A nanobody against a putative Se/S carrier protein-like domain from Sporomusaceae

The target in this talk was a putative Se/S carrier protein-like domain-containing protein from Sporomusaceae, a family of bacteria. The sequence shown may be one domain of it.

Target sequence: MSEAKDRLISFASVHHAIKAEKLLTEAGVAVTALPTPREISISCGQCLLLAAKDQQQALAVLAQADVLWSKLYSRDQQQRVYELLSEYGRNL

The binder was a nanobody, numbered here sequentially along its chain.

Starting nanobody: EVQLVESGGGLVQPGGSLRLSCAASGGTFSSKYWGWFRQAPGKEREFVAAINLRYGIKAYADSVKGRFTISADNSKNTAYLQMNSLKPEDTAVYYCAKARSGGRRDWGQGTLVTVSS

Co-folded model of the target and the binder:
Amino acid sequence: MSEAKDRLISFASVHHAIKAEKLLTEAGVAVTALPTPREISISCGQCLLLAAKDQQQALAVLAQADVLWSKLYSRDQQQRVYELLSEYGRNL
Amino acid sequence: EVQLVESGGGLVQPGGSLRLSCAASGGTFSSKYWGWFRQAPGKEREFVAAINLRYGIKAYADSVKGRFTISADNSKNTAYLQMNSLKPEDTAVYYCAKARSGGRRDWGQGTLVTVSS
């Protein structure tokens, strides 16, 4: 199975995005902060971009630290196609 | 940079337990973050557990929650993974990792865990 797609995580607030970036970087996960792409939201916000291979660790770290992320997307960077993979907090 | 040596792997029956250790030596230790990963034959390396001693945070993959426990003793530069209720699907080479600044990790060479009846 190809893992050529990367992952984009949106956050409940800028505060949570900043905390997430710090925690994931300290965990050895390479992340890039990006504005939320227009293809997936009409509102401006901050997202973190990371490799697909780091998704499991990233989500586990964020959950344990009570960082409120909102949506997780798979991104095909060549086709600019985003697929919603999951939403955090919808269980509440 | 930092050398990591895993130990404690072996052959165990389903339902059994193993405790893995990872000793760090050499280099400068700049992070209090340890992780365990595993790679089964023909599969990609996957996350198992992590501990961030700076914040007191432990995180686990869903597949091991409730069965595995990560711990670390930073004064001894050693991390541990207690694996209970082992299943055949836990069979893999287990790697420890220690984070460095800049989103990078040092890796050990791995220890094999085989769970088979």

The site on the target ran along helical residues Lys22 to Ala27, through a short loop at Gly28, Val29 and Ala30, and across a second helical stretch from Asp54 to Ala65. It mixed small residues (Ala27, Gly28, Ala60) with glutamines and a few charges, notably Lys22, Glu26 and Asp54. All structures and all binding outcomes described here were computed; nothing was measured.

In the starting model, the nanobody's Arg105, in CDR3, did the most varied work. It hydrogen-bonded to the backbone of target Gly28 and to Gln57, and paired with Asp54. Tyr33 in CDR1 covered Glu26 and Ala27, while CDR2 supplied Arg54, Tyr55, Ile57 and Ala59. Framework Phe47 lay against Gln56, Gln57 and Ala60. That was our first current lead.

The first mutant was Y55F/R105N. In the lead, Tyr55 hydrogen-bonded to target Lys22 and rested on Leu23, while Arg105 held Gly28, Asp54 and Gln57. Where Y55F/R105N was made, the nanobody's predicted affinity slipped, so the lead stayed. The model gave no dependable placement for either new side chain. A likely reason is lost polar contact: phenylalanine has no hydroxyl, and asparagine is shorter than arginine and uncharged. The pair can't be split.

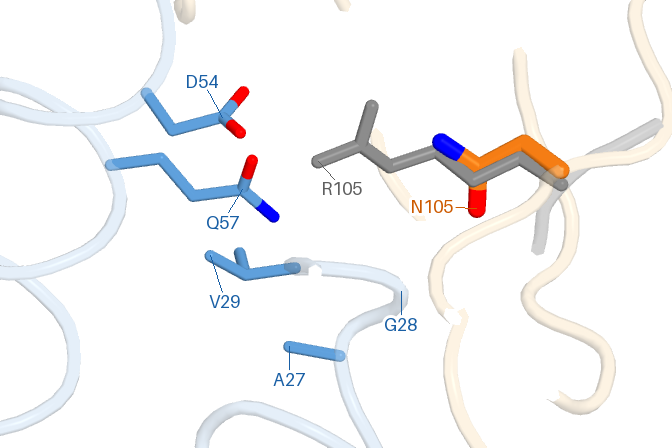
Close-up of R105N, with the old side chain in gray, the new one in orange and target residues Ala27, Gly28, Val29, Asp54 and Gln57 in blue. Each close-up shows one of several predicted models, with close polar atoms joined by dashes; some don't hold up in repeat predictions, and the text doesn't count them.

The next mutant was Y33M/N52D. Tyr33 covered Glu26 and Ala27 and hydrogen-bonded to Gln57; Asn52, in CDR2, only grazed Glu26. By the model's reckoning, the Y33M/N52D variant was a far weaker binder than the current lead, which was kept. The new contacts could not be read with any confidence. Methionine can't replace tyrosine's hydroxyl, and aspartate put a negative charge near Glu26, so either change may have contributed.

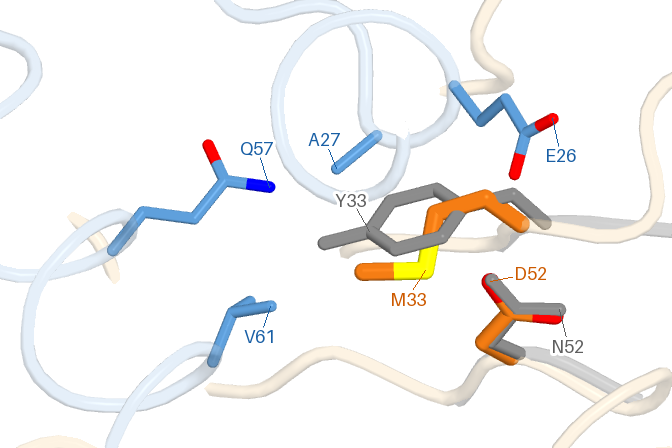
Close-up of Y33M and N52D beside target residues Glu26, Ala27, Gln57 and Val61.

Then came Y55F/G103E. Tyr55 had its hydrogen bond to Lys22 and its contact with Leu23. Gly103, in CDR3, ran lightly past Thr25, Gly28, Val29 and Ala30. So, the Y55F/G103E variant versus the current lead: the variant was predicted to bind more weakly, and the lead was unchanged. Its pose was too uncertain to interpret. The missing tyrosine hydroxyl may have mattered, as may the bulk of glutamate where there had been no side chain, but the two were not separated.

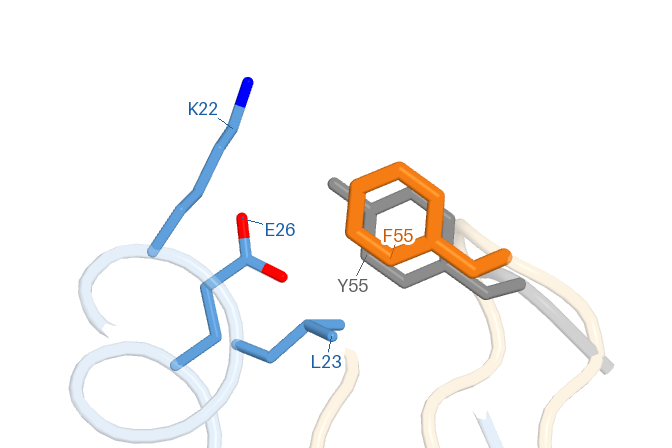
Close-up of Y55F beside target residues Lys22, Leu23 and Glu26.

The next mutant, R54Y/R105V, replaced two arginines. Arg54 paired with Glu26 while sitting near the like charge of Lys22; Arg105 made its contacts with Gly28, Asp54 and Gln57. Versus the current lead, R54Y/R105V was predicted to bind much worse, and it was set aside. No reliable set of new contacts emerged. Both changes removed a positive charge that had faced an acidic target residue, which probably hurt, though their shares remain unknown.

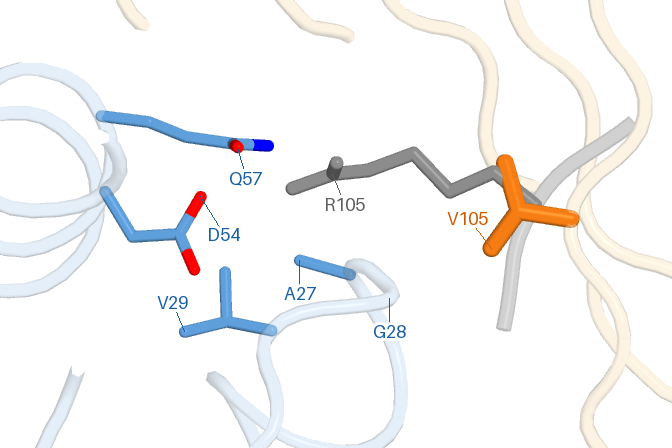
Close-up of R105V laid onto the earlier design's pose, with target residues Ala27, Gly28, Val29, Asp54 and Gln57.

K58T/R105Q followed. Lys58, in CDR2, just reached Gln64, and Arg105 was in its usual place at Gly28, Asp54 and Gln57. Where K58T/R105Q was made, predicted affinity was about preserved, and the lead was not replaced. Gln105 hydrogen-bonded to the backbone of Ala27 and still lay against Gly28, while the backbone of Thr58 hydrogen-bonded to Gln64. Glutamine is polar and fairly long, which may be why it could stand in without the charge.

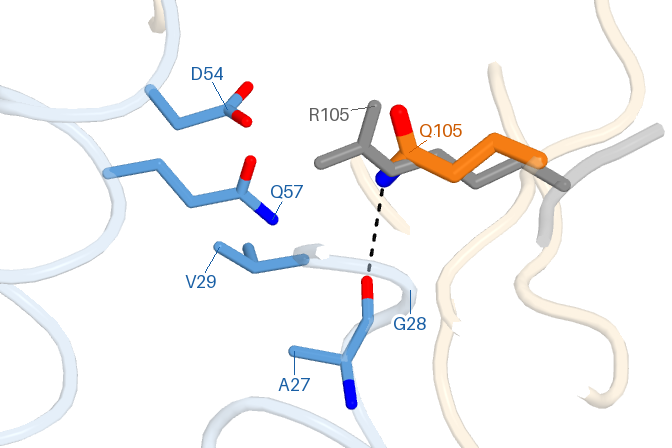
Close-up of R105Q beside target residues Ala27, Gly28, Val29, Asp54 and Gln57.

Next was a single change, R105L, at that same arginine, with its hydrogen bonds to Gly28 and Gln57 and its salt bridge to Asp54. By the model's reckoning, the R105L variant was a far weaker binder than the current lead, which stood. The modelled pose was not trustworthy enough to list contacts. Leucine has size but no polar group, so it could not have kept any of those hydrogen bonds or the salt bridge.

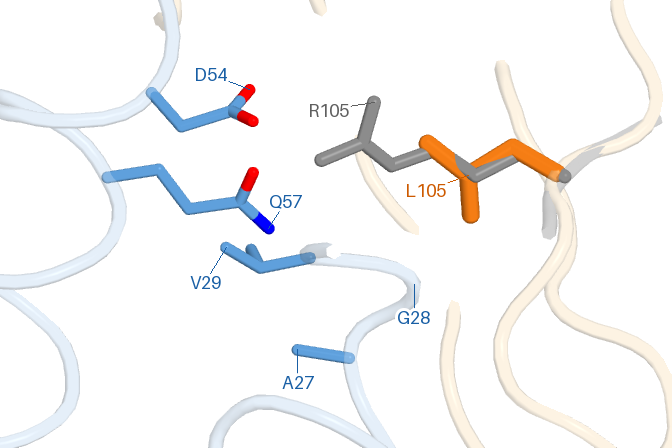
Close-up of R105L laid onto the earlier design's pose, with target residues Ala27, Gly28, Val29, Asp54 and Gln57.

K58T was then made alone, at the lysine that just reached Gln64. So, the K58T variant versus the current lead: the two were predicted to bind about the same, and the lead was retained. Thr58 also made only slight contact with Gln64, and Phe47 lost its contact with Ala60. A side chain with so little to do at the interface could probably be shortened at little cost.

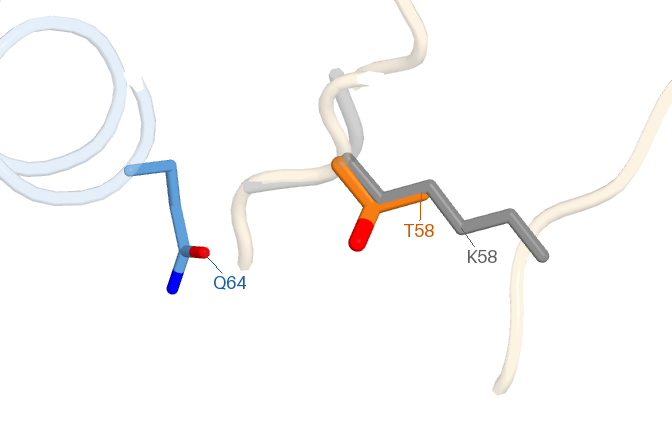
Close-up of K58T beside target residue Gln64.

The next mutant was Y33D/I57V. Tyr33 lay over Glu26 and Ala27 and bonded to Gln57; Ile57, in CDR2, nestled against Gln64 and Ala65. Versus the current lead, Y33D/I57V was predicted to bind much worse, so nothing was carried forward. Again the model was unsure where the new residues sat. Aspartate would bring a negative charge towards Glu26 and lose the aromatic ring, a plausible cause, but the smaller valine came along too.

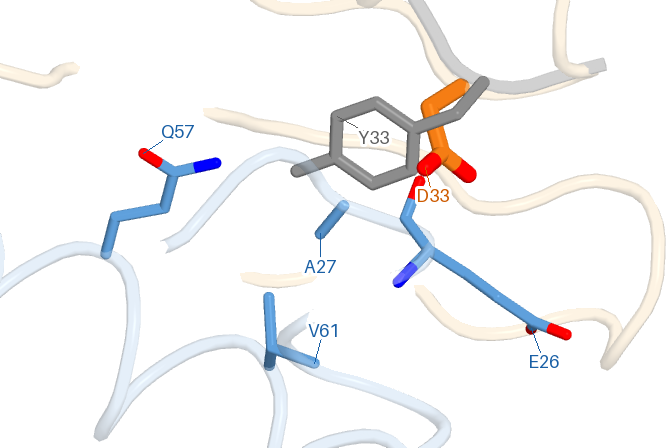
Close-up of Y33D beside target residues Glu26, Ala27, Gln57 and Val61.

R105I came next, on its own, once more exchanging the arginine that held Gly28, Asp54 and Gln57. Where R105I was made, predicted affinity fell sharply, and the lead stayed in place. There was no firm pose to describe. Isoleucine, like leucine, offers no hydrogen bond or charge, which fits the idea that this spot needs a polar side chain.

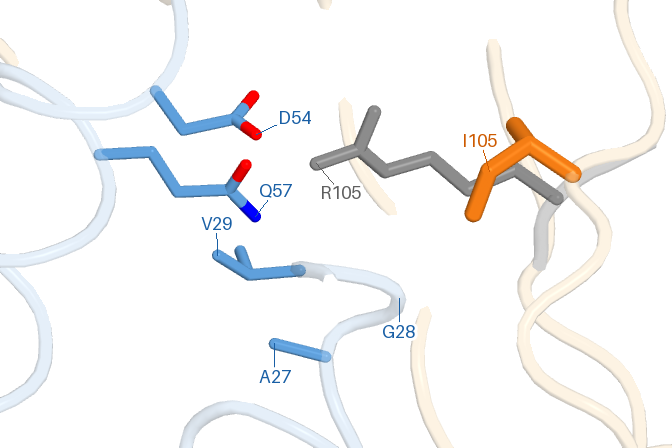
Close-up of R105I laid onto the earlier design's pose, with target residues Ala27, Gly28, Val29, Asp54 and Gln57.

Then we had Y55R/R104K. Tyr55 hydrogen-bonded to Lys22 and touched Leu23; Arg104, in CDR3, brushed Gly28. By the model's reckoning, the Y55R/R104K variant was a stronger binder than the current lead, and it became the new lead. Arg55 kept Leu23 and gained a salt bridge with Glu26, while Lys104 still only brushed Gly28. The new pairing of opposite charges is the likelier source of the gain, although the changes came together.

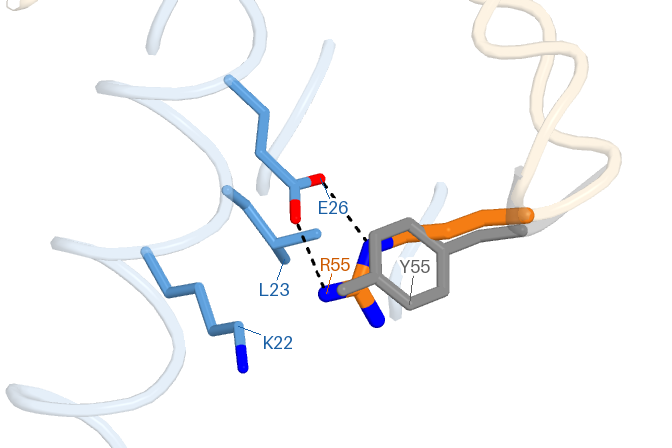
Close-up of Y55R beside target residues Lys22, Leu23 and Glu26.

On that new lead came R55V/A99H. Arg55 now held Glu26 and Leu23, and Ala99, in CDR3, sat against Ala27. So, the R55V/A99H variant versus the current lead: the variant was predicted to bind far more weakly, and the lead was kept. The new side chains could not be placed securely. Valine can't form a salt bridge with Glu26, and histidine is much larger than alanine; either could account for the drop.

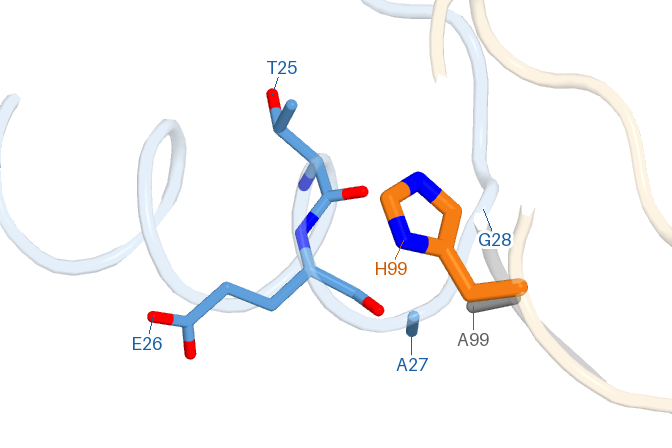
Close-up of A99H beside target residues Thr25, Glu26, Ala27 and Gly28.

R54G/R105A was next. In this lead, Arg54 made only slight contact with Glu26, whereas Arg105 still held Gly28, Asp54 and Gln57. Versus the current lead, R54G/R105A was predicted to bind much worse, and it was dropped. Its contacts stayed unresolved. Alanine is too short and nonpolar to do the work of Arg105, so that change is the natural suspect, but not a proven one.

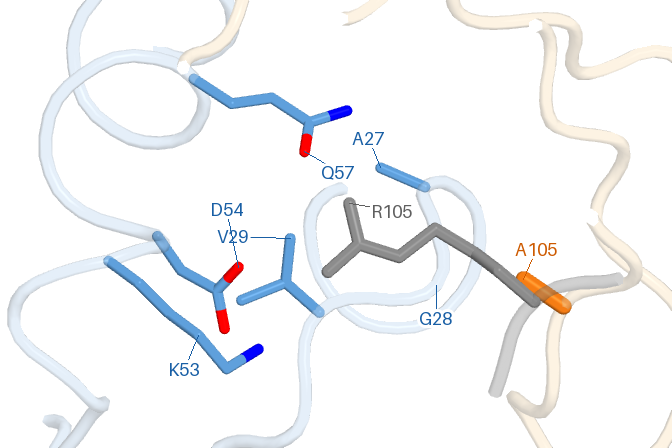
Close-up of R105A laid onto the earlier design's pose, with target residues Ala27, Gly28, Val29, Lys53, Asp54 and Gln57.

The next mutant was G103L/R105K. Gly103 skimmed the loop from Gly28 to Ala30, and Arg105 kept its hydrogen bonds and salt bridge. Where G103L/R105K was made, predicted affinity fell steeply, and the lead did not move. The model offered no solid pose. Leucine's bulk at a former glycine may have been the trouble, but this mutant alone couldn't tell us.

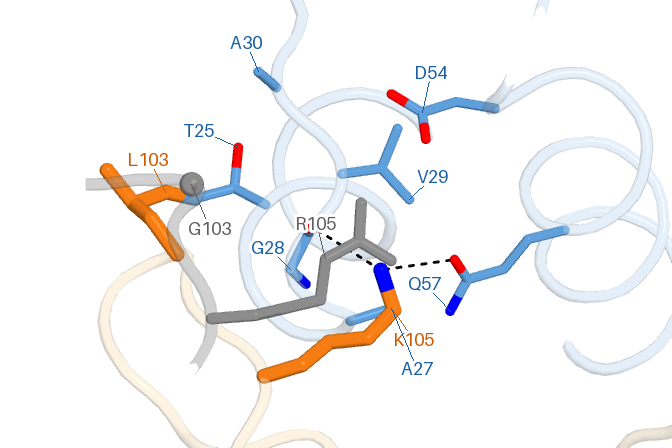
Close-up of R105K and G103L beside target residues Thr25, Ala27, Gly28, Val29, Ala30, Asp54 and Gln57.

R105K was then made by itself, on the same arginine with its ties to Gly28, Asp54 and Gln57. By the model's reckoning, the R105K variant was a stronger binder than the current lead, and it took over as lead. Lys105 kept the hydrogen bonds to Gln57 and the Gly28 backbone but lost the salt bridge with Asp54. The backbones of Gly103 and Ala30 also became hydrogen-bonded. These contacts don't fully explain the gain. The comparison does point to Leu103 as the damaging part of the previous mutant.

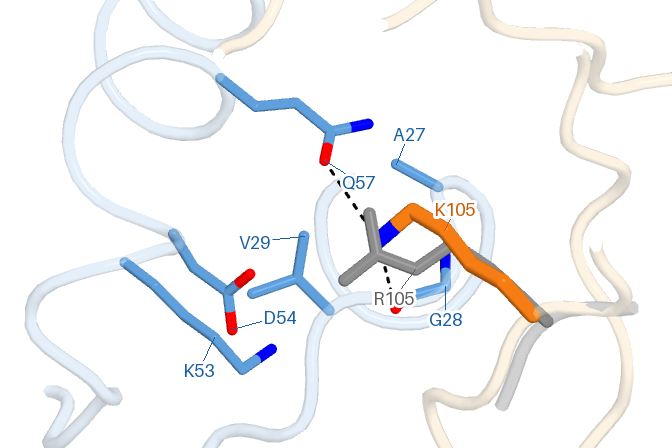
Close-up of R105K beside target residues Ala27, Gly28, Val29, Lys53, Asp54 and Gln57.

A99V followed, at the alanine against Ala27. So, the A99V variant versus the current lead: the variant was predicted to bind more weakly, and the lead held. Val99 touched both Ala27 and Gly28, yet hydrogen bonds from Phe47, Gly103 and Lys105 disappeared from the model. The larger side chain probably disturbed its surroundings more than its extra contact helped.

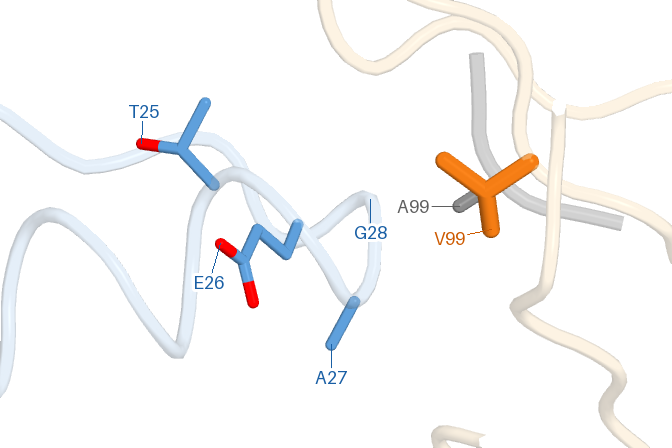
Close-up of A99V beside target residues Thr25, Glu26, Ala27 and Gly28.

Next came K104S, at the lysine that brushed Gly28. Versus the current lead, K104S was predicted to bind about equally well, and the lead was not changed. Ser104 brushed Gly28 just as lightly. With so little contact before or after, neither the length nor the charge of lysine seemed to matter much here.

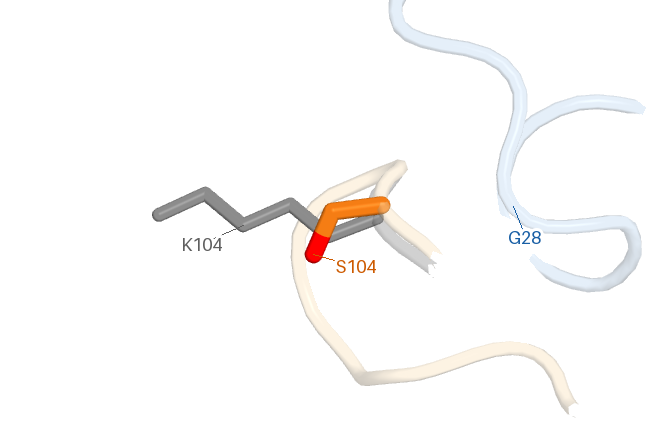
Close-up of K104S beside target residue Gly28.

N52I/I57L was made on the same lead. Asn52 now hydrogen-bonded to Glu26, and Ile57 sat against Gln64. Where N52I/I57L was made, predicted affinity climbed, and this mutant became the current lead. Ile52 had only light contact with Leu23 and Glu26, while Leu57 covered both Gln64 and Ala65. The added nonpolar contact with Ala65 may have outweighed the lost hydrogen bond, but the two changes were never tested apart.

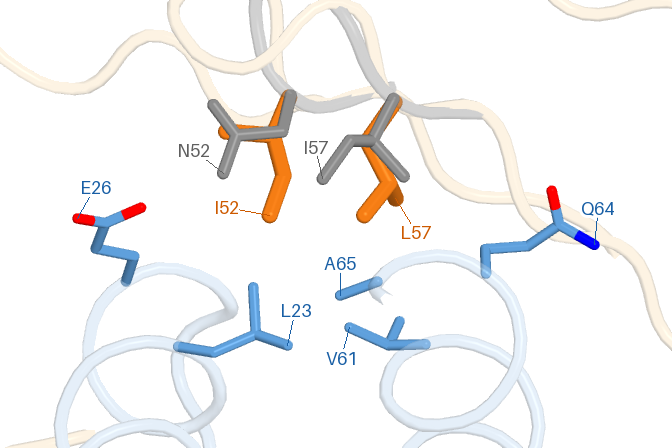
Close-up of I57L and N52I beside target residues Leu23, Glu26, Val61, Gln64 and Ala65.

The following mutant was S31A, at a CDR1 serine with slight contact to Glu26. By the model's reckoning, the S31A variant was about as good a binder as the current lead, which remained in place. Ala31 touched Glu26 just as slightly. The serine's hydroxyl had made no hydrogen bond to the target in the model, so its loss would be expected to cost little.

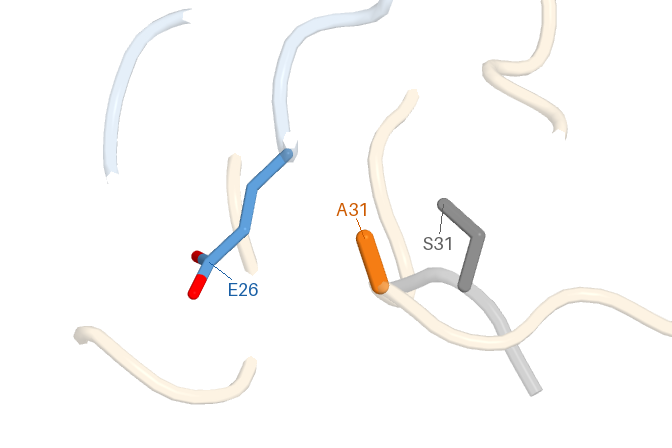
Close-up of S31A beside target residue Glu26.

That closed the series. The best design was the N52I/I57L mutant, which differed from the start by N52I/Y55R/I57L/R104K/R105K and was predicted to bind far better than it.

Final nanobody: EVQLVESGGGLVQPGGSLRLSCAASGGTFSSKYWGWFRQAPGKEREFVAAIILRRGLKAYADSVKGRFTISADNSKNTAYLQMNSLKPEDTAVYYCAKARSGGKKDWGQGTLVTVSS

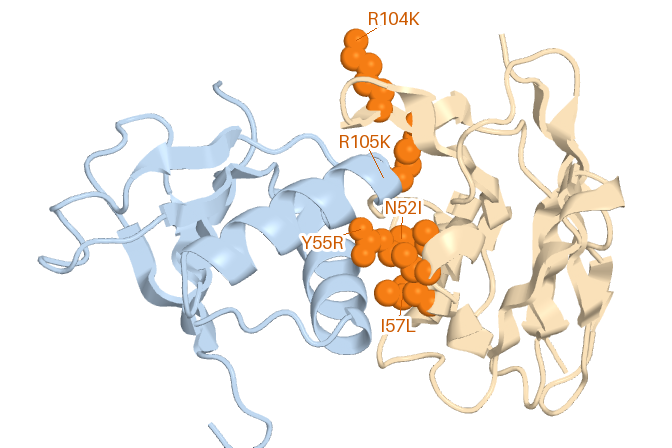
The whole final complex, with the target in pale blue, the binder in pale orange and the side chains that differ from the start as orange spheres.

So what did this target want from a binder, as far as the predictions go? At position 105, they favored a long, polar side chain reaching the backbone around Ala27 and Gly28. Lysine did best, glutamine roughly matched arginine, and leucine or isoleucine alone did great harm. At 55, they favored arginine, facing Glu26 and resting on Leu23, though it arrived together with R104K. At 57, leucine against Gln64 and Ala65 looked good, but it came with N52I.

Tyr33 was best left alone, since both mutants that replaced it fell far, each with a second change on board. Phe47 and Ala59 lined the Gln56 to Val61 stretch throughout and were never varied. Next to the small residues Ala27 to Ala30, the predictions favored keeping Ala99 and Gly103 small: valine at 99 cost affinity by itself, and leucine at 103 appeared to undo a helpful lysine at 105. Positions 31, 58 and 104 tolerated change.

The things to avoid were nonpolar side chains at 105, bulk at 99 and 103, and, more tentatively, new negative charge near Glu26, which appeared only in paired mutants.